# A nanobody against a helical patch of rice phosphopantothenate–cysteine ligase 2

An aspartate sat near the N terminus of the target, on a helix where charged residues mingled with small alanines. The protein was phosphopantothenate–cysteine ligase 2 of Oryza sativa subsp. japonica, an enzyme of coenzyme A biosynthesis, and the binder was a nanobody.

Target sequence: MAADPTTGGGEAESFFRAAPPLRDQDRVAGDLADFVARHSGSGGGGRLAGVVCVTSGGTTVPLEQRCVRYIDNFSSGQRGAASTEYFLKAGYAVIFIYRRGSKQPYCRFLPEDSFLDLFELGEESDIQVPESHAAVVKTAIRNYRKAIDEGLLLKLPFTTIFEYLQLLQMVGTAMNCLGRQGMFYLAAAVSDFYVPWESMAKHKIESASGPLNMQLNQVPKMLFILRKQWAPSAFCVSFKLETDPDILLQKAEAALRKYGMNVVVANELANYKDVVVMVTSNGRTTVRRPSKEDDVEEQLIDLLVEMHSEHIMQLNQDVHKLT

Starting nanobody: EVQLVESGGGVVQPGGSLRLSCAASGFTFSTYALYWYRQAAGIERELIASIYRGGDTNYVDSVKGRFTISRDNSENTMYLQMNSLRAEDTGLYYCATPYWLSGKYEDYWGQGTLVTVSS

A model of the two together, with the target as the first chain:
């Protein structure tokens, strides 16, 4: 009797029971409920487009409860930040679940290691933006302020795998009421393994004893649970990144079937800024940026918005069907 | 409607030259990257040259130094100058661009122009 990897519901309950509490959980739940209500068909003055949850950046796996050391599934968050900008441009409201310190929407141009280069002191110590940066900074402020002030962008930070999955559960269940108008765009780099929180309290990590031996548990397959339990009617997009192009599309097609995704976006690490392949049950669509100065995400989001629009319209055709 | 029409193919001796053209219509030509592909008999299409809207170019090794891709945005036309042609350059030459149509982003192709290099 081999365990079916798609039946990890008990592991998911065990994961959440053992996880440390999410900081600010009540405030996050309130903000999320307000955001979803604002945009659920009777929302205050937004366009009829959709609500998307974008996940961005990479999770960490703490090795200690007072986490100085961790395993990092690195992602800069470029894909998620750029995509959020294009979803907002397309008239979506966006819930942005992001790794603290990753690329942010409208801020991708910022010099991370030289932030003060954006500013200078004028006479009487006035703070100014040099003329060389002024147009870019003005545009970023304008776009960001519009998104926040119109209630179109909700940002939810994470660092650890525990925080990420707790936020994903909260957002998934909250967005269920949106039905087919909800989208998940799951671009975050999510860890496959973790150290159970309670096990960390009983471990000392000693460097002097030679090789470190640790037992890591598998992270529950939350894409399956999201798709089947939390938001079964939503349009779900996931990502597959590989270094080996020979197996990339096979793995993307397998993920499509295994998790019931609407789209799996296949990326090769060497060229992921230039080209992606959208894998659906209807076939494959290649998306290429026109030049190095363009974002591949612009065309990718345009296509996803159209596919999502078609998904929404299928409601009238699938009223009584079970799948 | 997006159209790409190749021309300039023909029969040429080894060592000779040809210039292929790709006339485009139905989209904003200047904002898209453009590609030349080659298909020899019994072989899948091979990307051989690319030109991006900023003018950067890329070539596969087998044509580098012999072929030159260019574009003229005022004429909505891409070109492939082929010099020092070899028998193995024989094939059907396609131009392509990625394009958004009816909710899909697809590579659009011309019908191809035949190049035959023979003595």
């Amino acid at each position: 009797m081999a365990a079916d990897p798609t039946t990890g519901g008990g592991e998911a309950e065990s994961f959440f029971r053992a996880a440390p509490p999410l900081r600010d959980q009540d405030r996050v739940a309130g903000d999320l409920a307000d955001f979803v209500a604002r945009h659920s068909g009777s929302g205050g003055g937004g366009r009829l487009a959709g609500v998307v949850c974008v996940t961005s950046g990479g999770t960490t796996v703490p090795l200690e409860q007072r986490c100085v050391r961790y395993i990092d599934n690195f992602s800069s968050g470029q894909r998620g930040a750029a995509s959020t900008e294009y979803f907002l441009k397309a008239g979506y409201a966006v819930i942005f679940i992001y790794r603290r310190g990753s690329k942010q929407p409208y801020c991708r141009f910022l010099p991370e290691d030289s932030f003060l280069d954006l500013f200078e002191l004028g006479e009487e110590s006035d703070i100014q933006v040099p003329e060389s940066h002024a147009a870019v900074v003005k545009t970023a402020i304008r776009n960001y302020r519009k998104a926040i002030d119109e209630g179109l962008l909700l940002k939810l930070p994470f660092t650890t795998i525990f925080e990420y999955l707790q936020l994903l559960q909260m957002v998934g269940t909250a967005m269920n009421c949106l039905g087919r108008q909800g989208m998940f765009y799951l671009a975050a780099a999510v860890s496959d393994f973790y150290v159970p929180w309670e096990s960390m309290a009983k471990h000392k990590i000693e460097s002097a004893s030679g090789p470190l031996n640790m037992q890591l548990n598998q992270v529950p397959k939350m894409l399956f649970i999201l798709r089947k339990q939390w938001a079964p009617s939503a349009f779900c997009v996931s990502f597959k990144l590989e270094t080996d192009p020979d197996i990339l599309l096979q793995k993307a097609e397998a993920a499509l079937r295994k998790y019931g995704m609407n789209v799996v976006v296949a990326n090769e690490l060497a060229n992921y800024k230039d080209v992606v392949v959208m894998v659906t049950s209807n076939g494959r669509t290649t998306v290429r940026r026109p030049s190095k100065e363009d974002d591949v995400e612009e065309q990718l989001i345009d296509l996803l918005v159209e596919m999502h629009s078609e998904h929404i319209m299928q409601l009238n055709q699938d009223v009584h069907k079970l799948t | 409607e997006v159209q790409l029409v190749e021309s300039g193919g023909g029969v040429v001796q080894p060592g000779g030259s040809l210039r292929l053209s790709c006339a485009a219509s139905g989209f904003t030509f200047s904002t898209y990257a453009l590609y030349w592909y080659r298909q020899a008999a019994g072989i899948e299409r091979e990307l051989i040259a690319s030109i991006y809207r900023g003018g950067d170019t890329n070539y596969v090794d087998s044509v580098k130094g012999r072929f030159t891709i260019s574009r003229d945005n005022s004429e909505n036309t891409m070109y492939l100058q082929m010099n020092s042609l070899r028998a193995e350059d024989t094939g059907l030459y396609y131009c392509a661009t990625p394009y958004w149509l009816s909710g899909k982003y697809e590579d659009y192709w011309g019908q191809g122009t035949l190049v035959t290099v023979s003595s």

All structures and changes in binding described here came from computation, not experiment. Residues are numbered sequentially along each chain, not by an antibody scheme. Each mutant was built on the best design so far, called the incumbent, and CDR1, CDR2 and CDR3 are the nanobody's variable loops.

## The CDR2 side of the nanobody

The first mutant, N58Y, left the modelled interface as poor as before. The starting nanobody could not be placed reliably on the target, and trading this CDR2 amide for an aromatic ring did not change that. The start remained the incumbent.

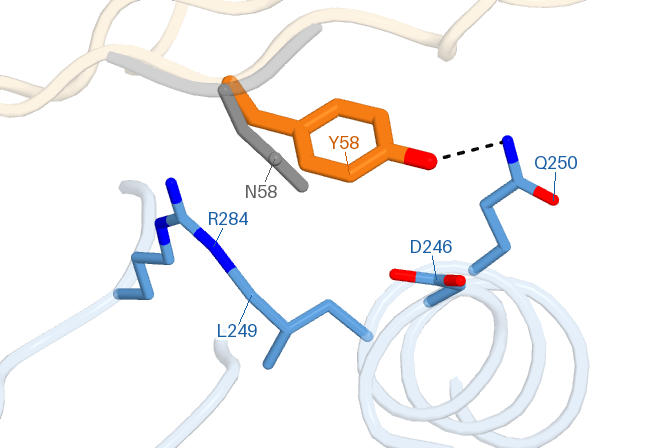
N58Y near target D246, L249, Q250 and R284, with the old binder overlaid on the new pose, the old side chain gray, the new one orange and target residues blue. Only one of the repeated predictions is pictured each time, with dashes for its possible hydrogen bonds; the text goes by what most predictions agree on, which may be fewer bonds.

D56Y/E106T made no difference to computed binding. It removed a negative charge from each of CDR2 and CDR3, but the nanobody's position stayed uncertain, and neither swap was kept.

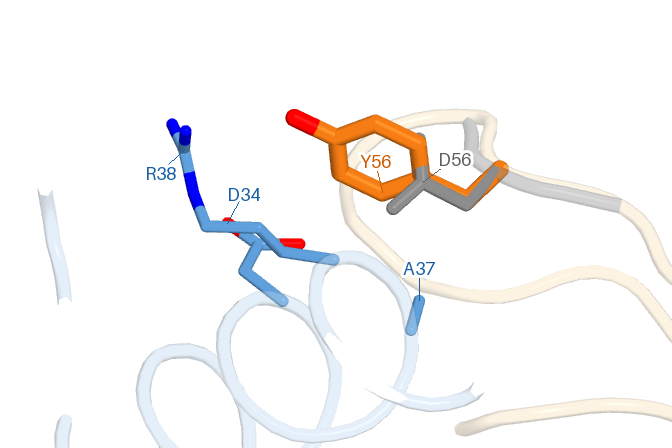
D56Y near target D34, A37 and R38, with the old binder overlaid on the new pose.

## CDR1 and the helix around target D34

With A33G/D56S, the modelled interface improved greatly. The nanobody now had a well-defined position, with the backbone of its G33 hydrogen-bonded to target D34 and its S56 grazing target R38. Glycine may have let the backbone approach, and losing an aspartate may have eased repulsion from the helix's acidic residues, but the two effects were not separated. This mutant became the incumbent.

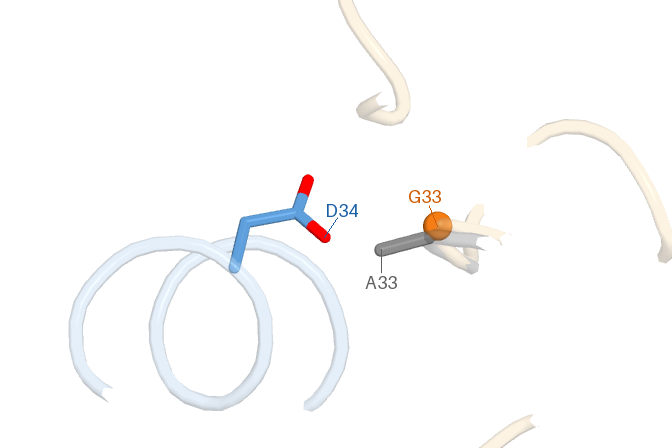
A33G beside target D34, with the old binder overlaid on the new pose.

T31N/G33A sent computed binding sharply down. In the incumbent, binder T31 had only brushed target D26 and G30, while G33 had bonded to D34. The mutant had no dependable placement and was dropped.

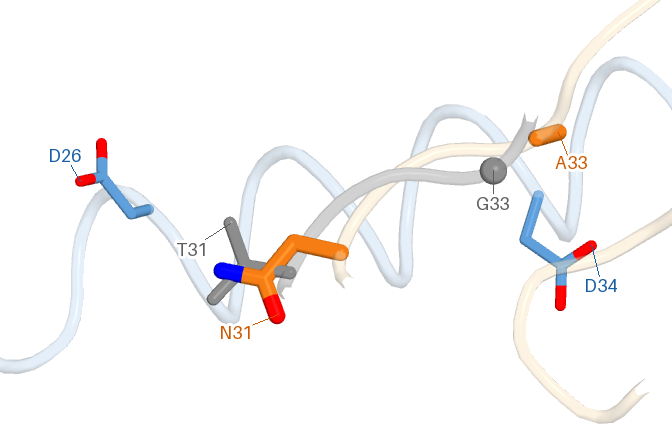
T31N and G33A with target D26 and D34.

G33A/Y105F was predicted to be severely damaging, and the binding position again became uncertain. Binder Y105 had lain against target A29, L32, A33, M170 and A174 and hydrogen-bonded to the A29 backbone. Phenylalanine lacks tyrosine's hydroxyl, but any cost of that could not be told apart from the cost of G33A.

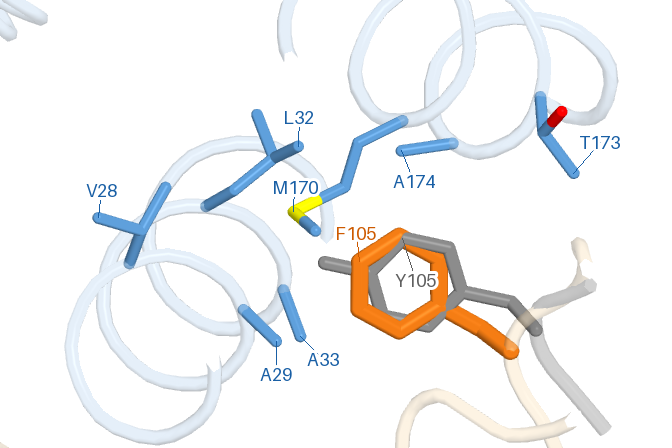
Y105F among target V28, A29, L32, A33, M170, T173 and A174.

For S30D/G33A, predicted affinity was far lower, with no reliable placement. Binder S30 had made no lasting contact, so suspicion fell on G33A, which this mutant shared with the previous two. The incumbent kept its glycine.

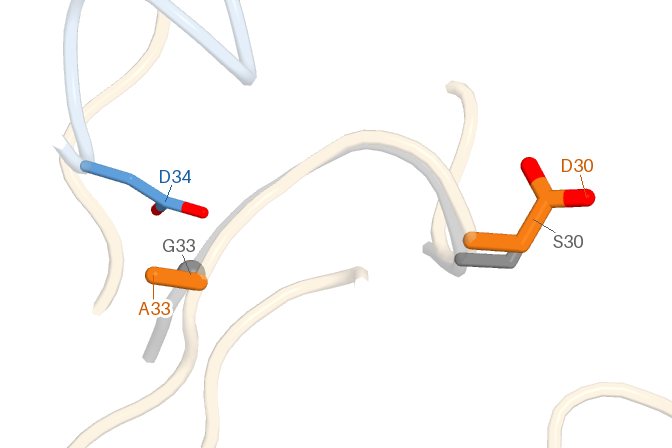
G33A and S30D with target D34.

T31R/G33V/G54E was expected to be a much stronger binder and became the incumbent. Where threonine had hardly reached the helix, binder R31 lay along target R27, G30 and D31 and formed a salt bridge with D31, despite the like charge of R27. V33 exchanged glycine's backbone hydrogen bond for packing against target D34 and A37. E54, replacing a glycine without steady contacts, paired with target R38, though it also came near the negative D34.

Nearby, binder T28 and Y32 gained hydrogen bonds to target D26, while binder Y35 lost its contacts with D34 and A37, and binder R53 its packing against G30. No single swap could be credited. Still, valine is larger than alanine, so the earlier results did not simply mean that position 33 lacked room.

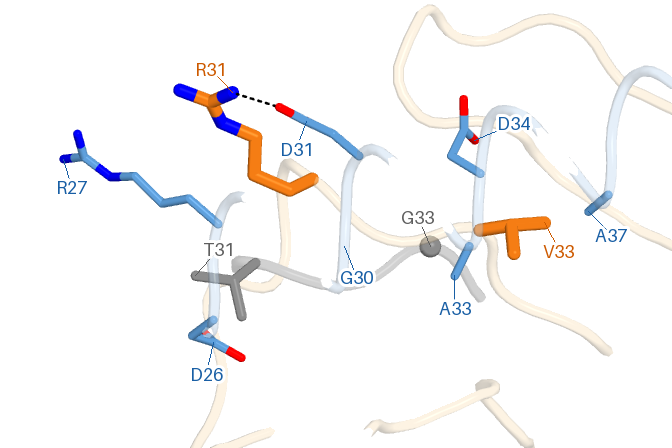
T31R and G33V against target D26, R27, G30, D31, A33, D34 and A37.

The modelled interface deteriorated badly with R31T/V33A/E54S, which could not be docked with confidence. The swaps removed the side chains that had paired with target D31 and R38 and shortened the one resting on D34 and A37. Any of these losses could have contributed.

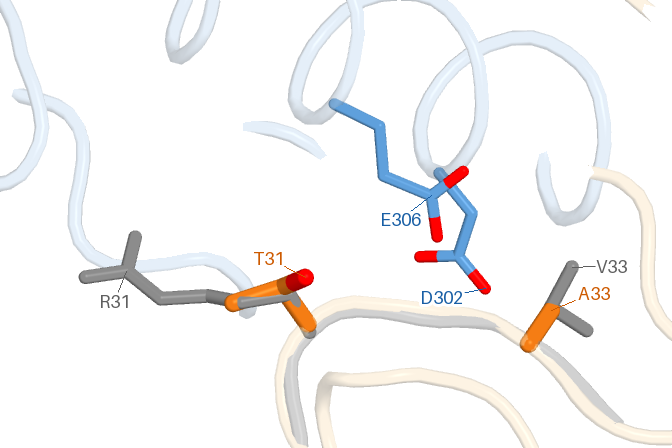
R31T and V33A near target D302 and E306, with the old binder overlaid on the new pose.

## CDR3 and its neighbouring loops

T28N/V33N/R53K/P98F/W100Y had far lower predicted affinity, and the nanobody adopted a different pose. In the incumbent, binder T28 had bonded to target D26, V33 had rested on D34 and A37, and R53 had formed a salt bridge with D31. In CDR3, P98 had met target A33, and W100 had spanned Q25, A29, Q169, M170 and T173.

Afterwards, binder N28 only grazed D26, while N33 bonded to the target backbone at R17, and K53 at F16 and R17. F98 lay against target W197. Y100 lay against P20, T160, F162 and E163, with backbone bonds to P21 and R23. These new contacts apparently did not compensate for the old ones, and the mutant was discarded.

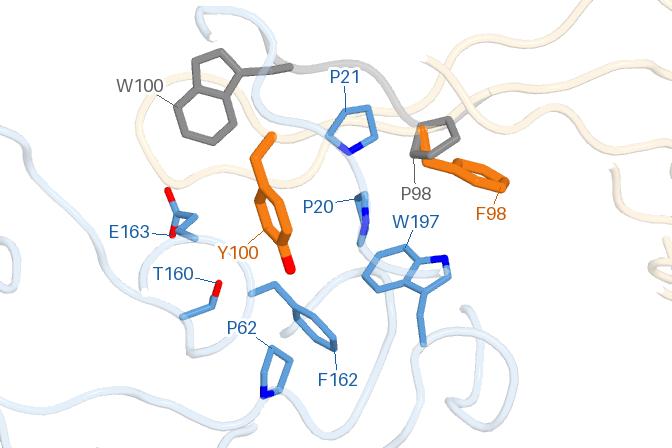
W100Y and P98F near target P20, P21, P62, T160, F162, E163 and W197, with the old binder overlaid on the new pose.

Computed binding went far down with S30D/P98L/L101T. Binder positions 30 and 101 had no steady contacts before or after, but L98 merely skimmed target A33, where proline had packed. Binder T28 lost its bonds to D26, and R31 its packing against G30. New contacts from binder Y32, S56 and G103 to target A33, R38 and Q169, respectively, did not rescue it.

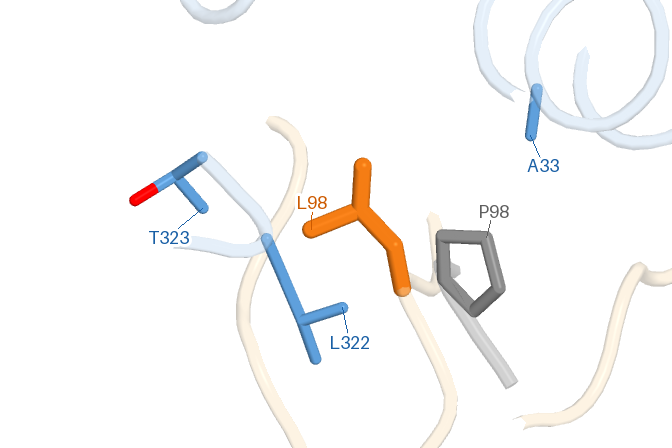
P98L with target A33, L322 and T323.

T28E/R31N/Y32N/Y52S was expected to be a much weaker binder and had no trustworthy pose. Binder Y32 had covered target D26, A29 and G30, and Y52 had covered D34, A37 and R38. The mutant lost both rings and an arginine paired with target D31, and put an acid where T28 had bonded to the acidic D26. Each was a plausible cause.

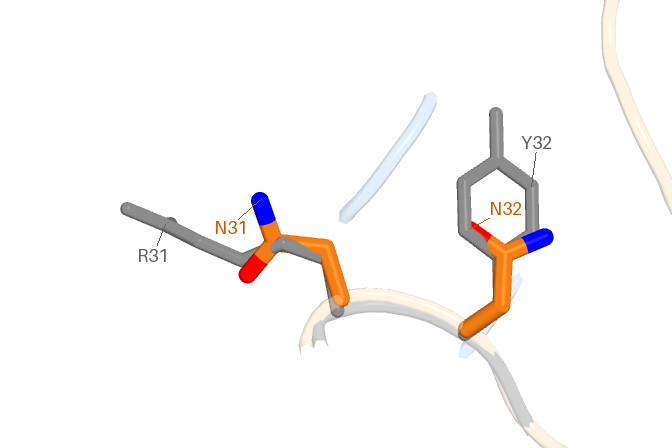
Y32N and R31N, with the old binder overlaid on the new pose and no target residue near enough to draw.

S30D/L101T was predicted to be tolerated but brought no gain, so the incumbent stayed. Neither position engaged the target, though binder W100 lost its packing against T173. This result isolated P98L as the damaging swap in S30D/P98L/L101T. Proline's rigid ring may have held CDR3 in a shape that suited the helix.

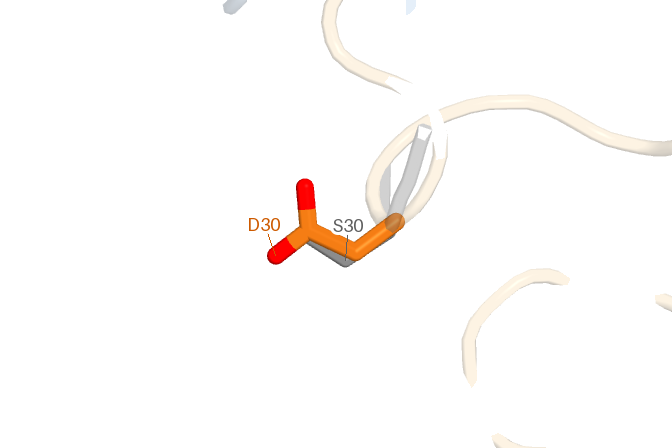
S30D, with no target residue near enough to draw.

## The rim near target R38 and the patch between helices

Predicted affinity was higher for S30D/G55K/N58K/L101V/S102E, and all five swaps were carried forward. Only position 58 touched the target: asparagine had just reached G43, whereas the longer lysine packed against it. That was a possible explanation, but the other swaps could have acted through charge or loop shape.

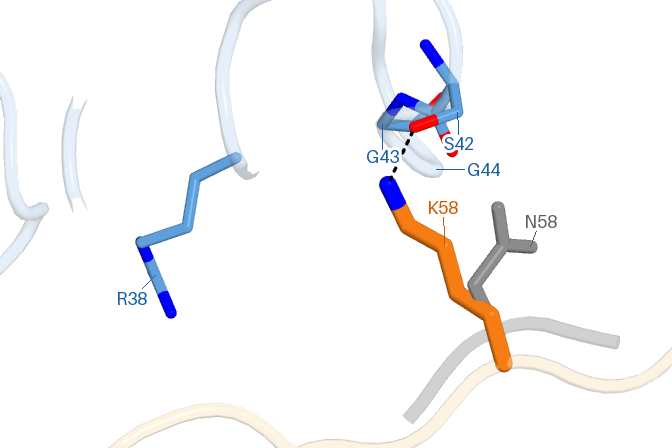
N58K near target R38, S42, G43 and G44.

S56Y/V101K left computed binding about level and was not kept. Binder Y56 lay against target R38, which serine had only grazed, while position 101 still made no steady contact. Here a larger contact brought no evident benefit.

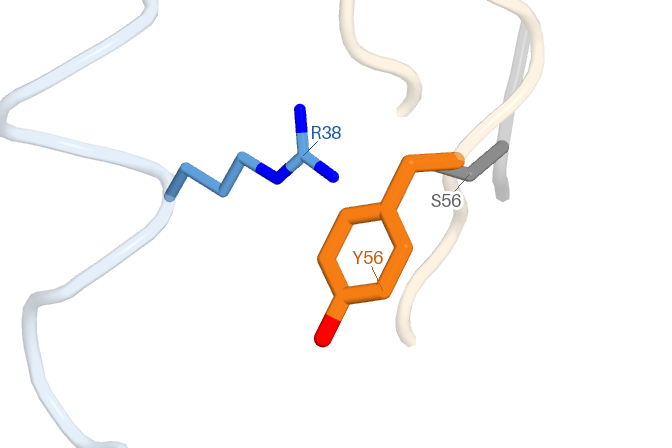
S56Y beside target R38.

Y52F/S56T/Y105W was predicted to be advantageous and became the incumbent. Binder F52 kept tyrosine's packing against target D34, A37 and R38, suggesting that the hydroxyl was dispensable. T56 turned a glancing contact with R38 into a hydrogen bond.

Binder W105 gave up the bond to the A29 backbone but retained the packing against target A29, L32, A33, M170 and A174. It also lay against T173 and hydrogen-bonded to T173 and the M170 backbone. The larger indole plausibly suited this mostly nonpolar patch, although the three swaps were not tested separately.

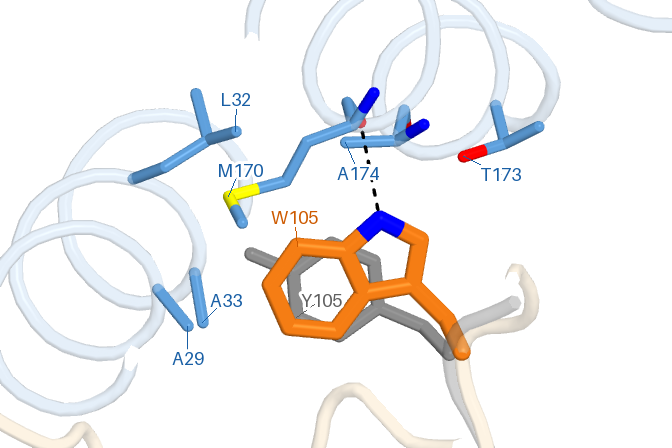
Y105W among target A29, L32, A33, M170, T173 and A174.

## The whole interface

That last mutant was the best design overall, with far higher predicted affinity than the start. It carried S30D/T31R/A33V/Y52F/G54E/G55K/D56T/N58K/L101V/S102E/Y105W.

Final nanobody: EVQLVESGGGVVQPGGSLRLSCAASGFTFDRYVLYWYRQAAGIERELIASIFREKTTKYVDSVKGRFTISRDNSENTMYLQMNSLRAEDTGLYYCATPYWVEGKWEDYWGQGTLVTVSS

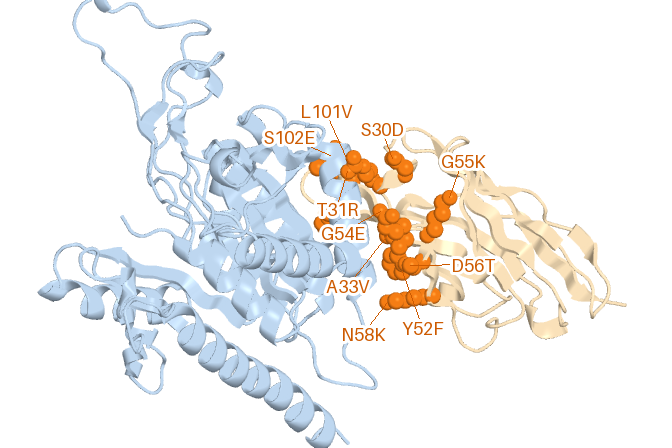
The final complex, with the target pale blue, the binder pale orange and side chains that differ from the start as orange spheres.

The predictions favored a binder that met the helix's charges with polar partners: T28 and Y32 for target D26, arginines at 31 and 53 for target D31, and T56 and K58 for hydrogen bonds to target R38, the latter to its backbone. For packing, they favored valine at binder position 33, an aromatic ring at 52, proline at 98, and tryptophans at 100 and 105 reaching across to the helix bearing target M170. Most of these preferences rested on grouped swaps, while binder positions 30 and 101 appeared permissive.

The predictions argued against leucine at 98, against alanine at 33, which never appeared in a confidently placed design, and against stripping several aromatic or salt-bridging side chains from CDR1 and CDR2 at once.